Nanobody edits against the LptA of Thermithiobacillus

The target is LptA, a periplasmic lipopolysaccharide transport protein from Thermithiobacillus. The site is a stretch of strands and loops where arginines lie among acidic and neutral polar residues. A binder must cover this surface while compensating the charged groups it removes from water. The structures and binding effects described here are all computed, and none is measured.

Target sequence: MHRSVVLLGILWLSGLSGPGFAAEKRAAAEPIEVSADSLQVDERAQRATYTGNVVVHRGDLTINADRVLIQGSGKAVQRIVATGNPVRLRQADRRGDGQQLVYEPGQERITLSGNAHIRQESNELAGERITYLLREQRTEVTGKSGQRVKSIFYSSGDAALPGQGGQAGSSR

Starting nanobody: DVQLQESGGGLVQAGGSLRLSCAASGSLSSMFGAGWWRQAPGKEREFVARIYGSGGTYLADSVKGRFTISIDSAENTLALQMNRLKPEDTAVYYCFADDWRDYWGQGTQVTVSS

Here is the predicted structure of the unmutated complex.
């Protein structure tokens, strides 16, 4: 079972969601806290921009970014874009970063791009872009010129961690 | 809890080199990542370089080809080799490491004179 990273927590910028249905979905979720140096809301464009030392918390999920943009349409969030140098993600046993994180709820897709890097326990995956398709539980990784896709997987009990003399890291 | 302490800053002429070091009280190789940020007077802190526990590295465009980041696992230190320094590299340089928490050093001054 994939552990769905529910990034929907930073979607609560519309002050009044539709009754009933939207409230039921949100009532099952843990509270989401966002802090930033500033917030700009453009109601006509249905856009919210958090700027400066942005931290998003929800349960064990933490996202650190320089800027977070939430784009809506009607009562739905279309897109959440977090940017930084890097944007950093922590949840459960997973850590990741990149220059940009994009969540698209309609496609159930999370994309981490710009020297993207993810570690879960000791296993690592790196590339220019890491796309996770939540419905399919599938990860796609692409590189770019000069930055090939790299993965490091350890078997239980005989993992060679970086710096442990096992030479499982980049020296392979 | 990891503590970070920088050393190696100072005054250098343009075109010169400096090597910064960051000693850590916890294993740097087991951290998710480590790196260097810098802050010039009157400017925001900016990214310089990052290295992951797996050895992968990433450098800001402004320092690519001039700076190299590394971890010495035996000494448990993070290093930043800075070559061909320019006056615009003048800043306080901060060591940074992260895993479940963020750890910052106190900063070391680098001044590049023309």
């Amino acid at each position: 079972m994939h552990r769905s990273v529910v990034l929907l927590g930073i979607l609560w910028l519309s002050g009044l969601s539709g009754p009933g249905f939207a409230a039921e979905k949100r009532a099952a979720a843990e509270p989401i806290e966002v802090s930033a140096d500033s917030l700009q809301v453009d109601e006509r464009a249905q856009r919210a921009t958090y700027t400066g030392n942005v931290v998003v918390h929800r349960g064990d999920l933490t996202i650190n970014a320089d800027r977070v943009l939430i784009q809506g349409s009607g009562k739905a969030v279309q897109r959440i874009v977090a940017t930084g140098n890097p944007v950093r993600l922590r949840q459960a046993d997973r850590r990741g970063d990149g220059q940009q994180l994009v969540y698209e709820p309609g496609q159930e897709r999370i994309t981490l791009s710009g020297n993207a890097h993810i570690r879960q326990e000791s296993n690592e995956l790196a590339g220019e872009r890491i796309t996770y398709l939540l419905r399919e539980q599938r990860t796609e990784v692409t590189g770019k010129s000069g930055q090939r896709v790299k993965s490091i997987f350890y078997s239980s009990g005989d993992a060679a961690l970086p710096g442990q003399g096992g030479q499982a890291g980049s020296s392979r | 809890d990891v503590q970070l302490q920088e050393s190696g800053g100072g005054l250098v002429q343009a075109g010169g080199s400096l090597r910064l070091s960051c000693a850590a009280s916890g294993s740097l190789s087991s951290m998710f990542g480590a790196g260097w940020w810098r802050q010039a007077p009157g400017k925001e802190r900016e990214f310089v370089a990052r290295i992951y526990g797996s050895g992968g590295t990433y450098l800001a465009d402004s320092v690519k080809g001039r700076f190299t980041i590394s971890i010495d696992s035996a000494e448990n230190t993070l290093a930043l080799q800075m070559n061909r320094l320019k006056p615009e590299d003048t800043a306080v340089y901060y060591c940074f490491a992260d895993d479940w928490r963020d750890y910052w050093g106190q900063g070391t001054q680098v001044t590049v004179s023309s």

Residues are numbered sequentially along each chain, without an antibody numbering scheme. Every edit is to the binder, and the starting nanobody is the first lead.

1. The first step is G55Y in CDR2, where Gly55 has no steady contact with the target. Predicted binding is reduced. The variant has no reliable pose, so contacts offer no explanation, though the loop may need glycine's flexibility.

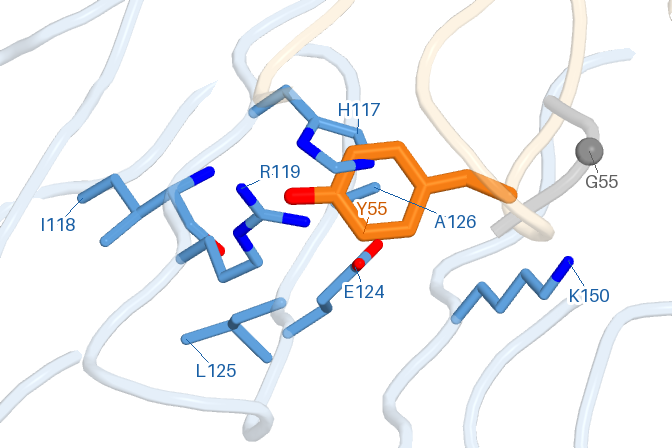
G55Y is overlaid on the earlier pose near target His117, Glu124 and Lys150, with the old side chain gray, the new one orange and target residues blue. Dashes in these pictures mark polar contacts in a single prediction; some don't hold up in repeat predictions, and the text doesn't count them.

2. G53A and Y58Q come together in CDR2. Gly53 grazes target Glu124, while Tyr58 hydrogen-bonds to target Gln99 and rests against Asn115. The pair is expected to hurt. The binder cannot be placed with confidence, and either a stiffer loop or the lost ring could be responsible.

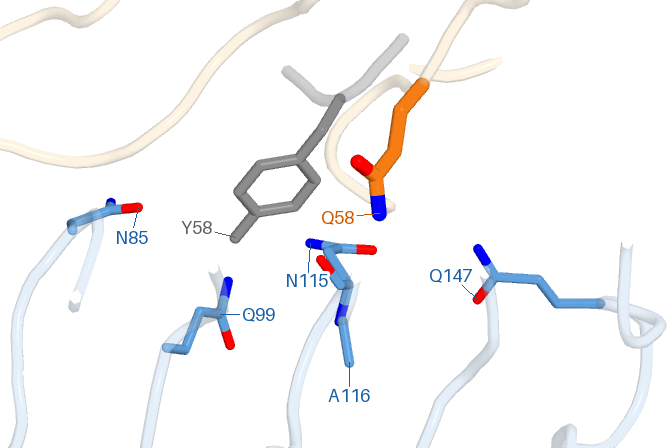
Y58Q is shown with target Asn85, Gln99 and Asn115.

3. D99A changes a CDR3 aspartate that lies against target Arg95, forms a salt bridge with it, and makes a backbone hydrogen bond to Arg90. Predicted affinity is lower, and the pose is uncertain. Removing a negative charge beside these arginines is a plausible cause.

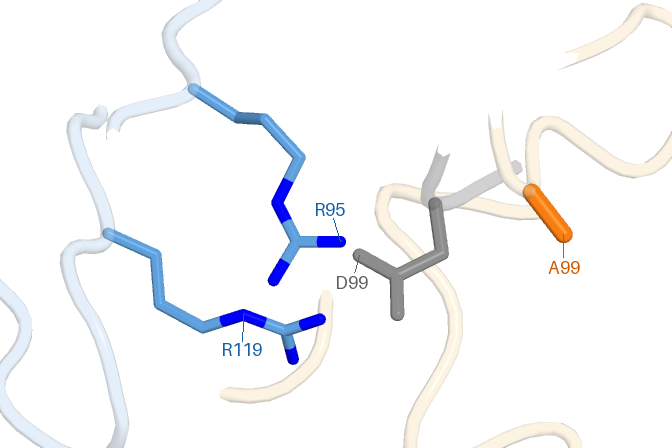
D99A is shown with target Arg95 and Arg119.

4. Y58R replaces the tyrosine that contacts target Gln99 and Asn115. The predicted effect is positive, and this variant becomes the current lead. Arg58 lies along target Pro86, Gly98 and Asn115 and hydrogen-bonds to the backbone of Gly114 and Asn115. Its long reach and hydrogen-bond donors probably suit that exposed backbone. The pose also shifts: binder Phe32 reaches target Ile118, and binder Glu44 bonds to target Asn53 while nearing the like-charged Asp37. Binder Ser54 loses a hydrogen bond to target Glu124, and binder Asp99 loses its bond to Arg90 and its packing with Arg95.

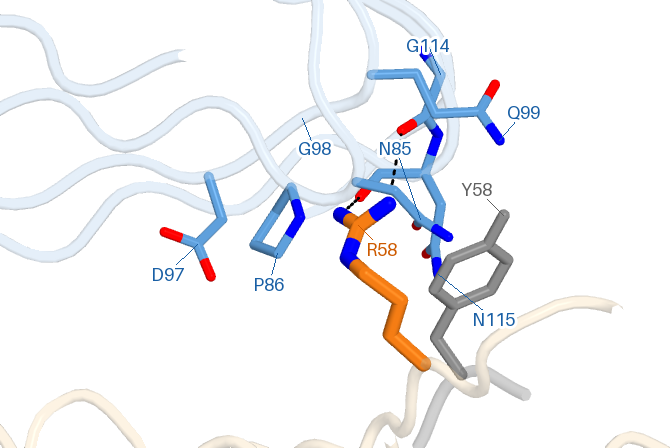
Y58R is shown with target Pro86, Gly98, Gly114 and Asn115.

5. This step combines S30D in CDR1 with Y52R in CDR2. The Ser30 backbone hydrogen-bonds to target Arg119; Tyr52 bonds to target Asp97 and covers both Asp97 and His117. Predicted binding is greatly reduced, with no dependable pose. Arginine may be a poor substitute for the ring even beside an aspartate, but the two edits cannot be separated.

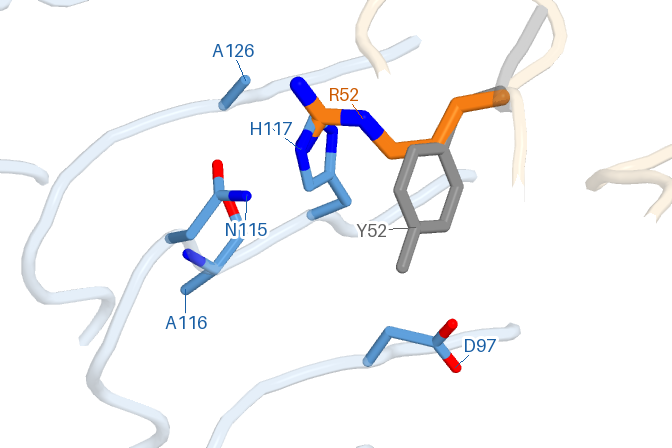
Y52R is overlaid on the earlier pose beside target Asp97 and His117.

6. S30K alone changes the serine whose backbone meets target Arg119. The predicted effect is strongly negative, and the binder finds no clear placement. Lysine could repel Arg119, but the variant with aspartate also fares badly, so the position may simply prefer a small, neutral residue.

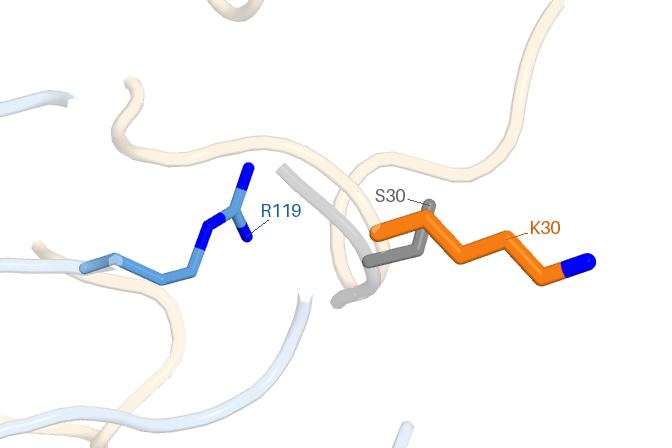
S30K is shown with target Arg119.

7. M31F and F32L alter neighbors in CDR1. Met31 makes a backbone hydrogen bond to target Arg119, and Phe32 spans target Arg95, Gly96, Asp97, His117, Ile118 and Arg119. Predicted affinity is much lower, and no trustworthy pose emerges. Leucine may cover this patch less well than a flat ring, although the new ring at 31 could also interfere.

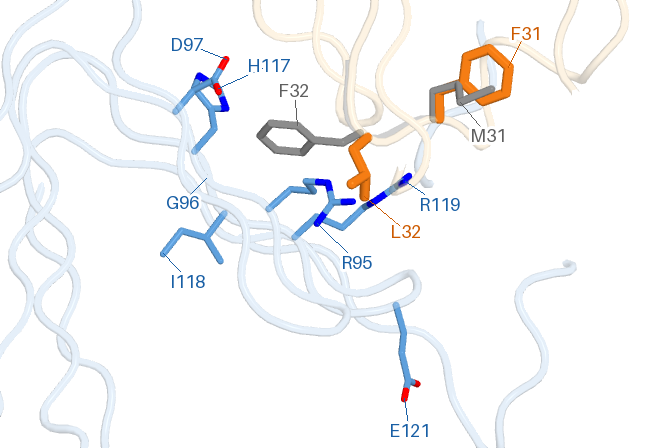
M31F and F32L are overlaid on the earlier pose with target Arg95, Asp97, His117 and Arg119.

8. S54T and G56D both lie in CDR2. The Ser54 backbone hydrogen-bonds to target Glu124 and Lys150, and Gly56 only brushes target His117. The pair is expected to help greatly, and both edits enter the current lead. Thr54 and Asp56 each hydrogen-bond to His117 and sit against it. Thr54 also contacts Lys150, with which Asp56 forms a salt bridge. Binder Arg58 and the Leu59 backbone gain bonds to target Asn85. Short polar side chains appear to fill an underused patch, though neither edit can be credited alone.

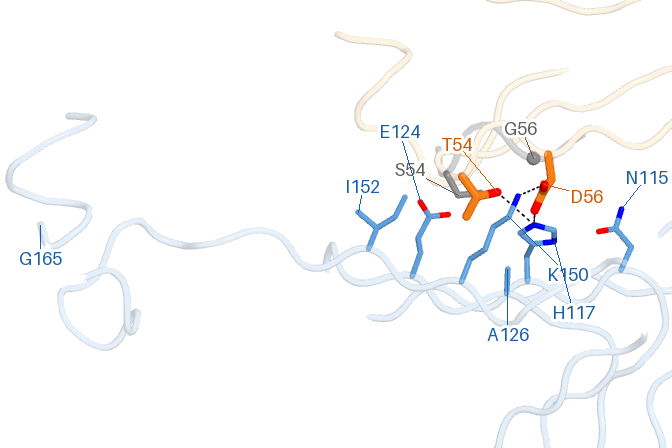
S54T and G56D are shown with target His117, Glu124 and Lys150.

9. R50N in CDR2 accompanies F96E at the base of CDR3. Arg50 has a salt bridge to target Asp97, while Phe96 only skims target Arg88 and Arg90. Predicted binding is improved, and the current lead takes both edits. Asn50 keeps just a light contact with Asp97, but Glu96 pairs with Arg88. Binder Asp98 gains salt bridges to Arg88 and Arg95, as binder Asp102 loses its bridge to Arg90. Both edits make the binder more negative near the arginines, which may outweigh the lost pairings.

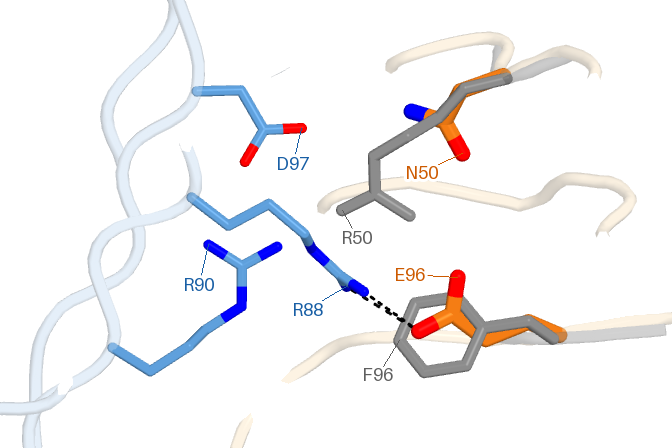
R50N and F96E are shown with target Arg88, Arg90 and Asp97.

10. S29L and D99Q change CDR1 and CDR3. Ser29 has no lasting target contact, and Asp99 now bonds to target Arg95 through its backbone. The predicted effect is negative. Leu29 remains unengaged, while Gln99 lies against target Arg88 and hydrogen-bonds to it. Binder Gly53 gains a backbone bond to target Glu124, but binder Phe32, Thr54 and Arg58 lose contacts with Ile118, His117 and Asn85, respectively. As in step 3, the lost negative charge may matter, though Leu29 could contribute.

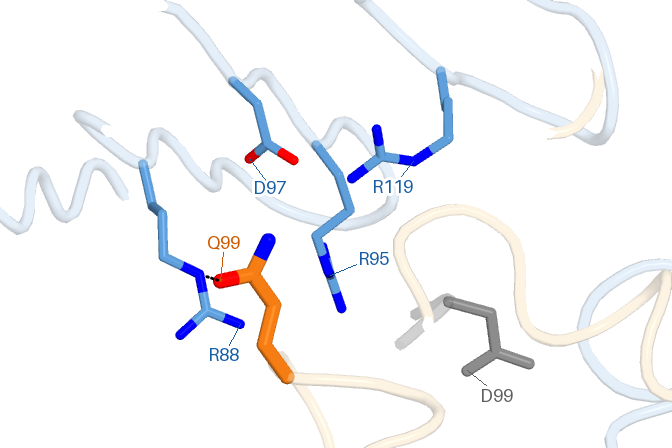
D99Q is shown with the old binder overlaid on the new pose, near target Arg88 and Arg95.

11. D98E and D99Y change adjacent CDR3 residues. Asp98 forms salt bridges with target Arg88, Arg90 and Arg95, and the Asp99 backbone bonds to Arg95. These edits are expected to hurt badly. Glu98 keeps Arg88 and Arg90 but approaches the negative target Asp97, while binder Asp102 takes up Arg95. The Tyr99 backbone bonds to target Arg119, and binder Phe32 and Thr54 lose some packing. The longer acid may fit poorly, compounding the charge lost at 99.

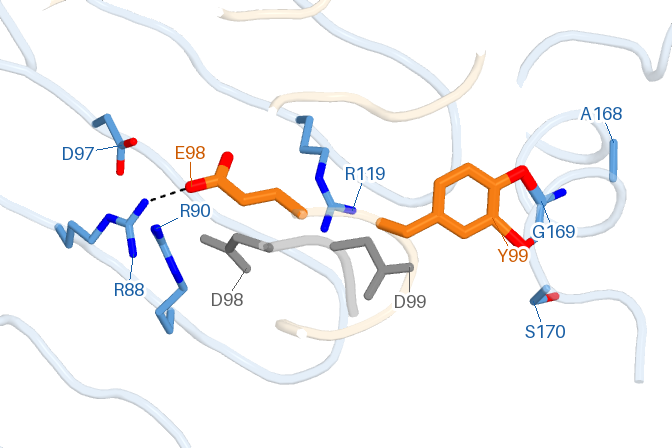
D98E and D99Y are shown with target Arg88, Arg90, Asp97 and Arg119.

12. N50L and D98P replace the asparagine grazing target Asp97 and the aspartate paired with the arginine cluster. Predicted affinity is far lower. Leu50 makes only faint contacts, and Pro98 merely brushes target Arg119. Despite small gains elsewhere, binder Ser30 loses its bond to Arg119, and binder Phe32 slips off target Gly96 and Asp97. The missing salt bridges are a likely cause, with proline's rigidity and Leu50 as possible contributors.

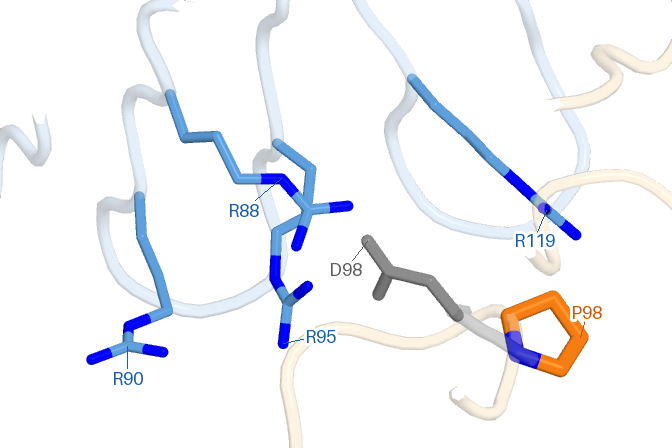
D98P is shown with target Arg88, Arg90, Arg95 and Arg119.

13. F32N and Y52K replace the phenylalanine lying between target Arg95 and Arg119 and the tyrosine contacting target Asp97 and His117. Predicted binding is sharply reduced, and the pose is unresolved. Together with steps 5 and 7, this suggests that the rings matter, although neither is changed on its own.

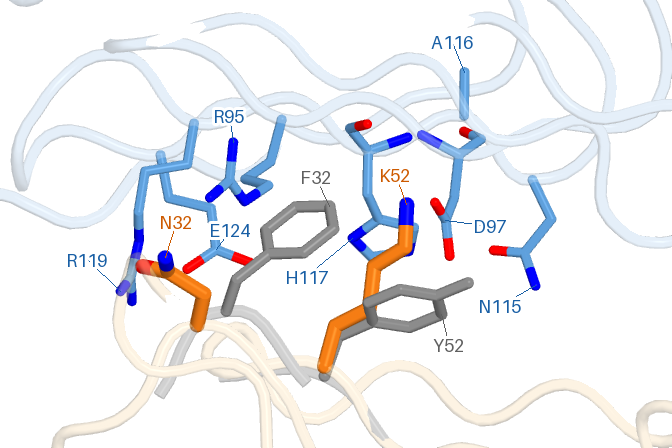
F32N and Y52K are overlaid on the earlier pose with target Arg95, Asp97, His117 and Arg119.

14. L59Y changes a CDR2 residue whose backbone hydrogen-bonds to target Asn85. Predicted binding is essentially unchanged, so the current lead keeps leucine. Tyr59 makes the same bond, which probably depends little on the side chain.

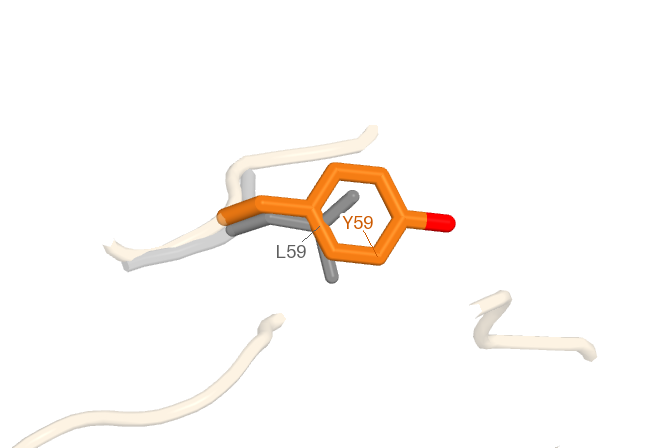
L59Y is shown with no target residue near enough to draw.

15. M31K and D99R change residues whose backbones bond to target Arg119 and Arg95, respectively. The predicted effect is negative. Lys31 rests against target Tyr154, and Arg99 has no stable partner. Binder Arg101 comes close to the like-charged target Arg88, binder Ser30 loses its Arg119 bond, and binder Phe32 leaves Arg95 and Gly96. Added positive charge probably suits this basic surface poorly.

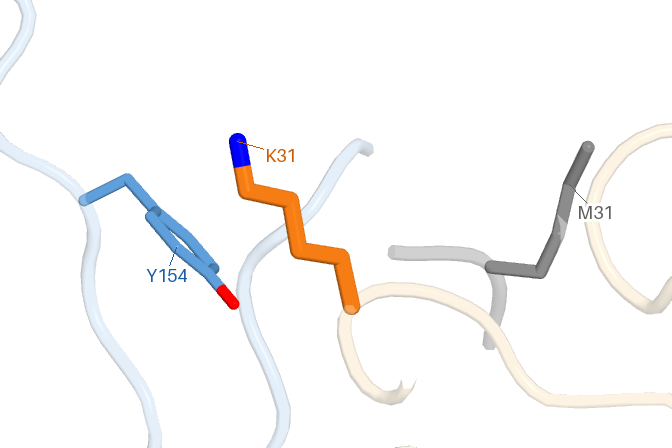
M31K is shown with the old binder overlaid on the new pose, beside target Tyr154.

The best design overall comes from step 9 and carries R50N, S54T, G56D, Y58R and F96E. Its predicted affinity is much higher than that of the start, and its interface is modelled with confidence.

Final nanobody: DVQLQESGGGLVQAGGSLRLSCAASGSLSSMFGAGWWRQAPGKEREFVANIYGTGDTRLADSVKGRFTISIDSAENTLALQMNRLKPEDTAVYYCEADDWRDYWGQGTQVTVSS

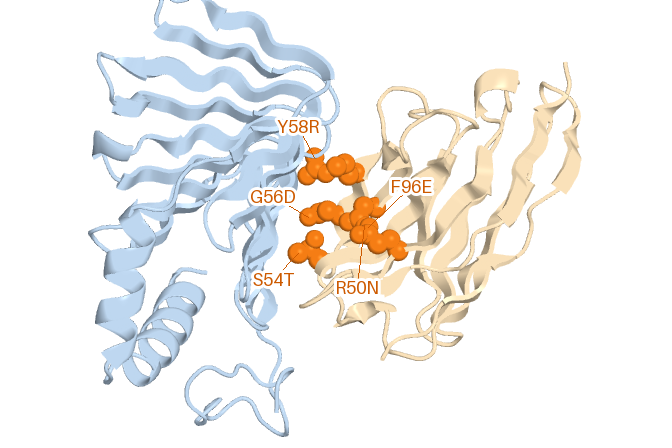
The final complex has the target in pale blue, the binder in pale orange and the side chains that differ from the start as orange spheres.

The predictions favor an acidic CDR3 facing target Arg88, Arg90 and Arg95, with binder Glu96, Asp98 and Asp102 forming salt bridges and aspartate retained at 99. They favor aromatic rings at binder 32 and 52 over the strands bearing target Asp97 and His117. In CDR2, they favor short polar residues at 54 and 56, the latter acidic, against target His117 and Lys150, and arginine at 58 reaching the loops around Asn85 and Asn115. Binder 30, 31 and 59 contribute backbone hydrogen bonds, and 59 accepts either leucine or tyrosine. The predictions disfavor a charged residue at 30, tyrosine in place of Gly55, loss of the CDR3 aspartates and added positive charge near the target's arginines. Much of this evidence comes from paired edits, so it supports these patterns more firmly than any single residue choice.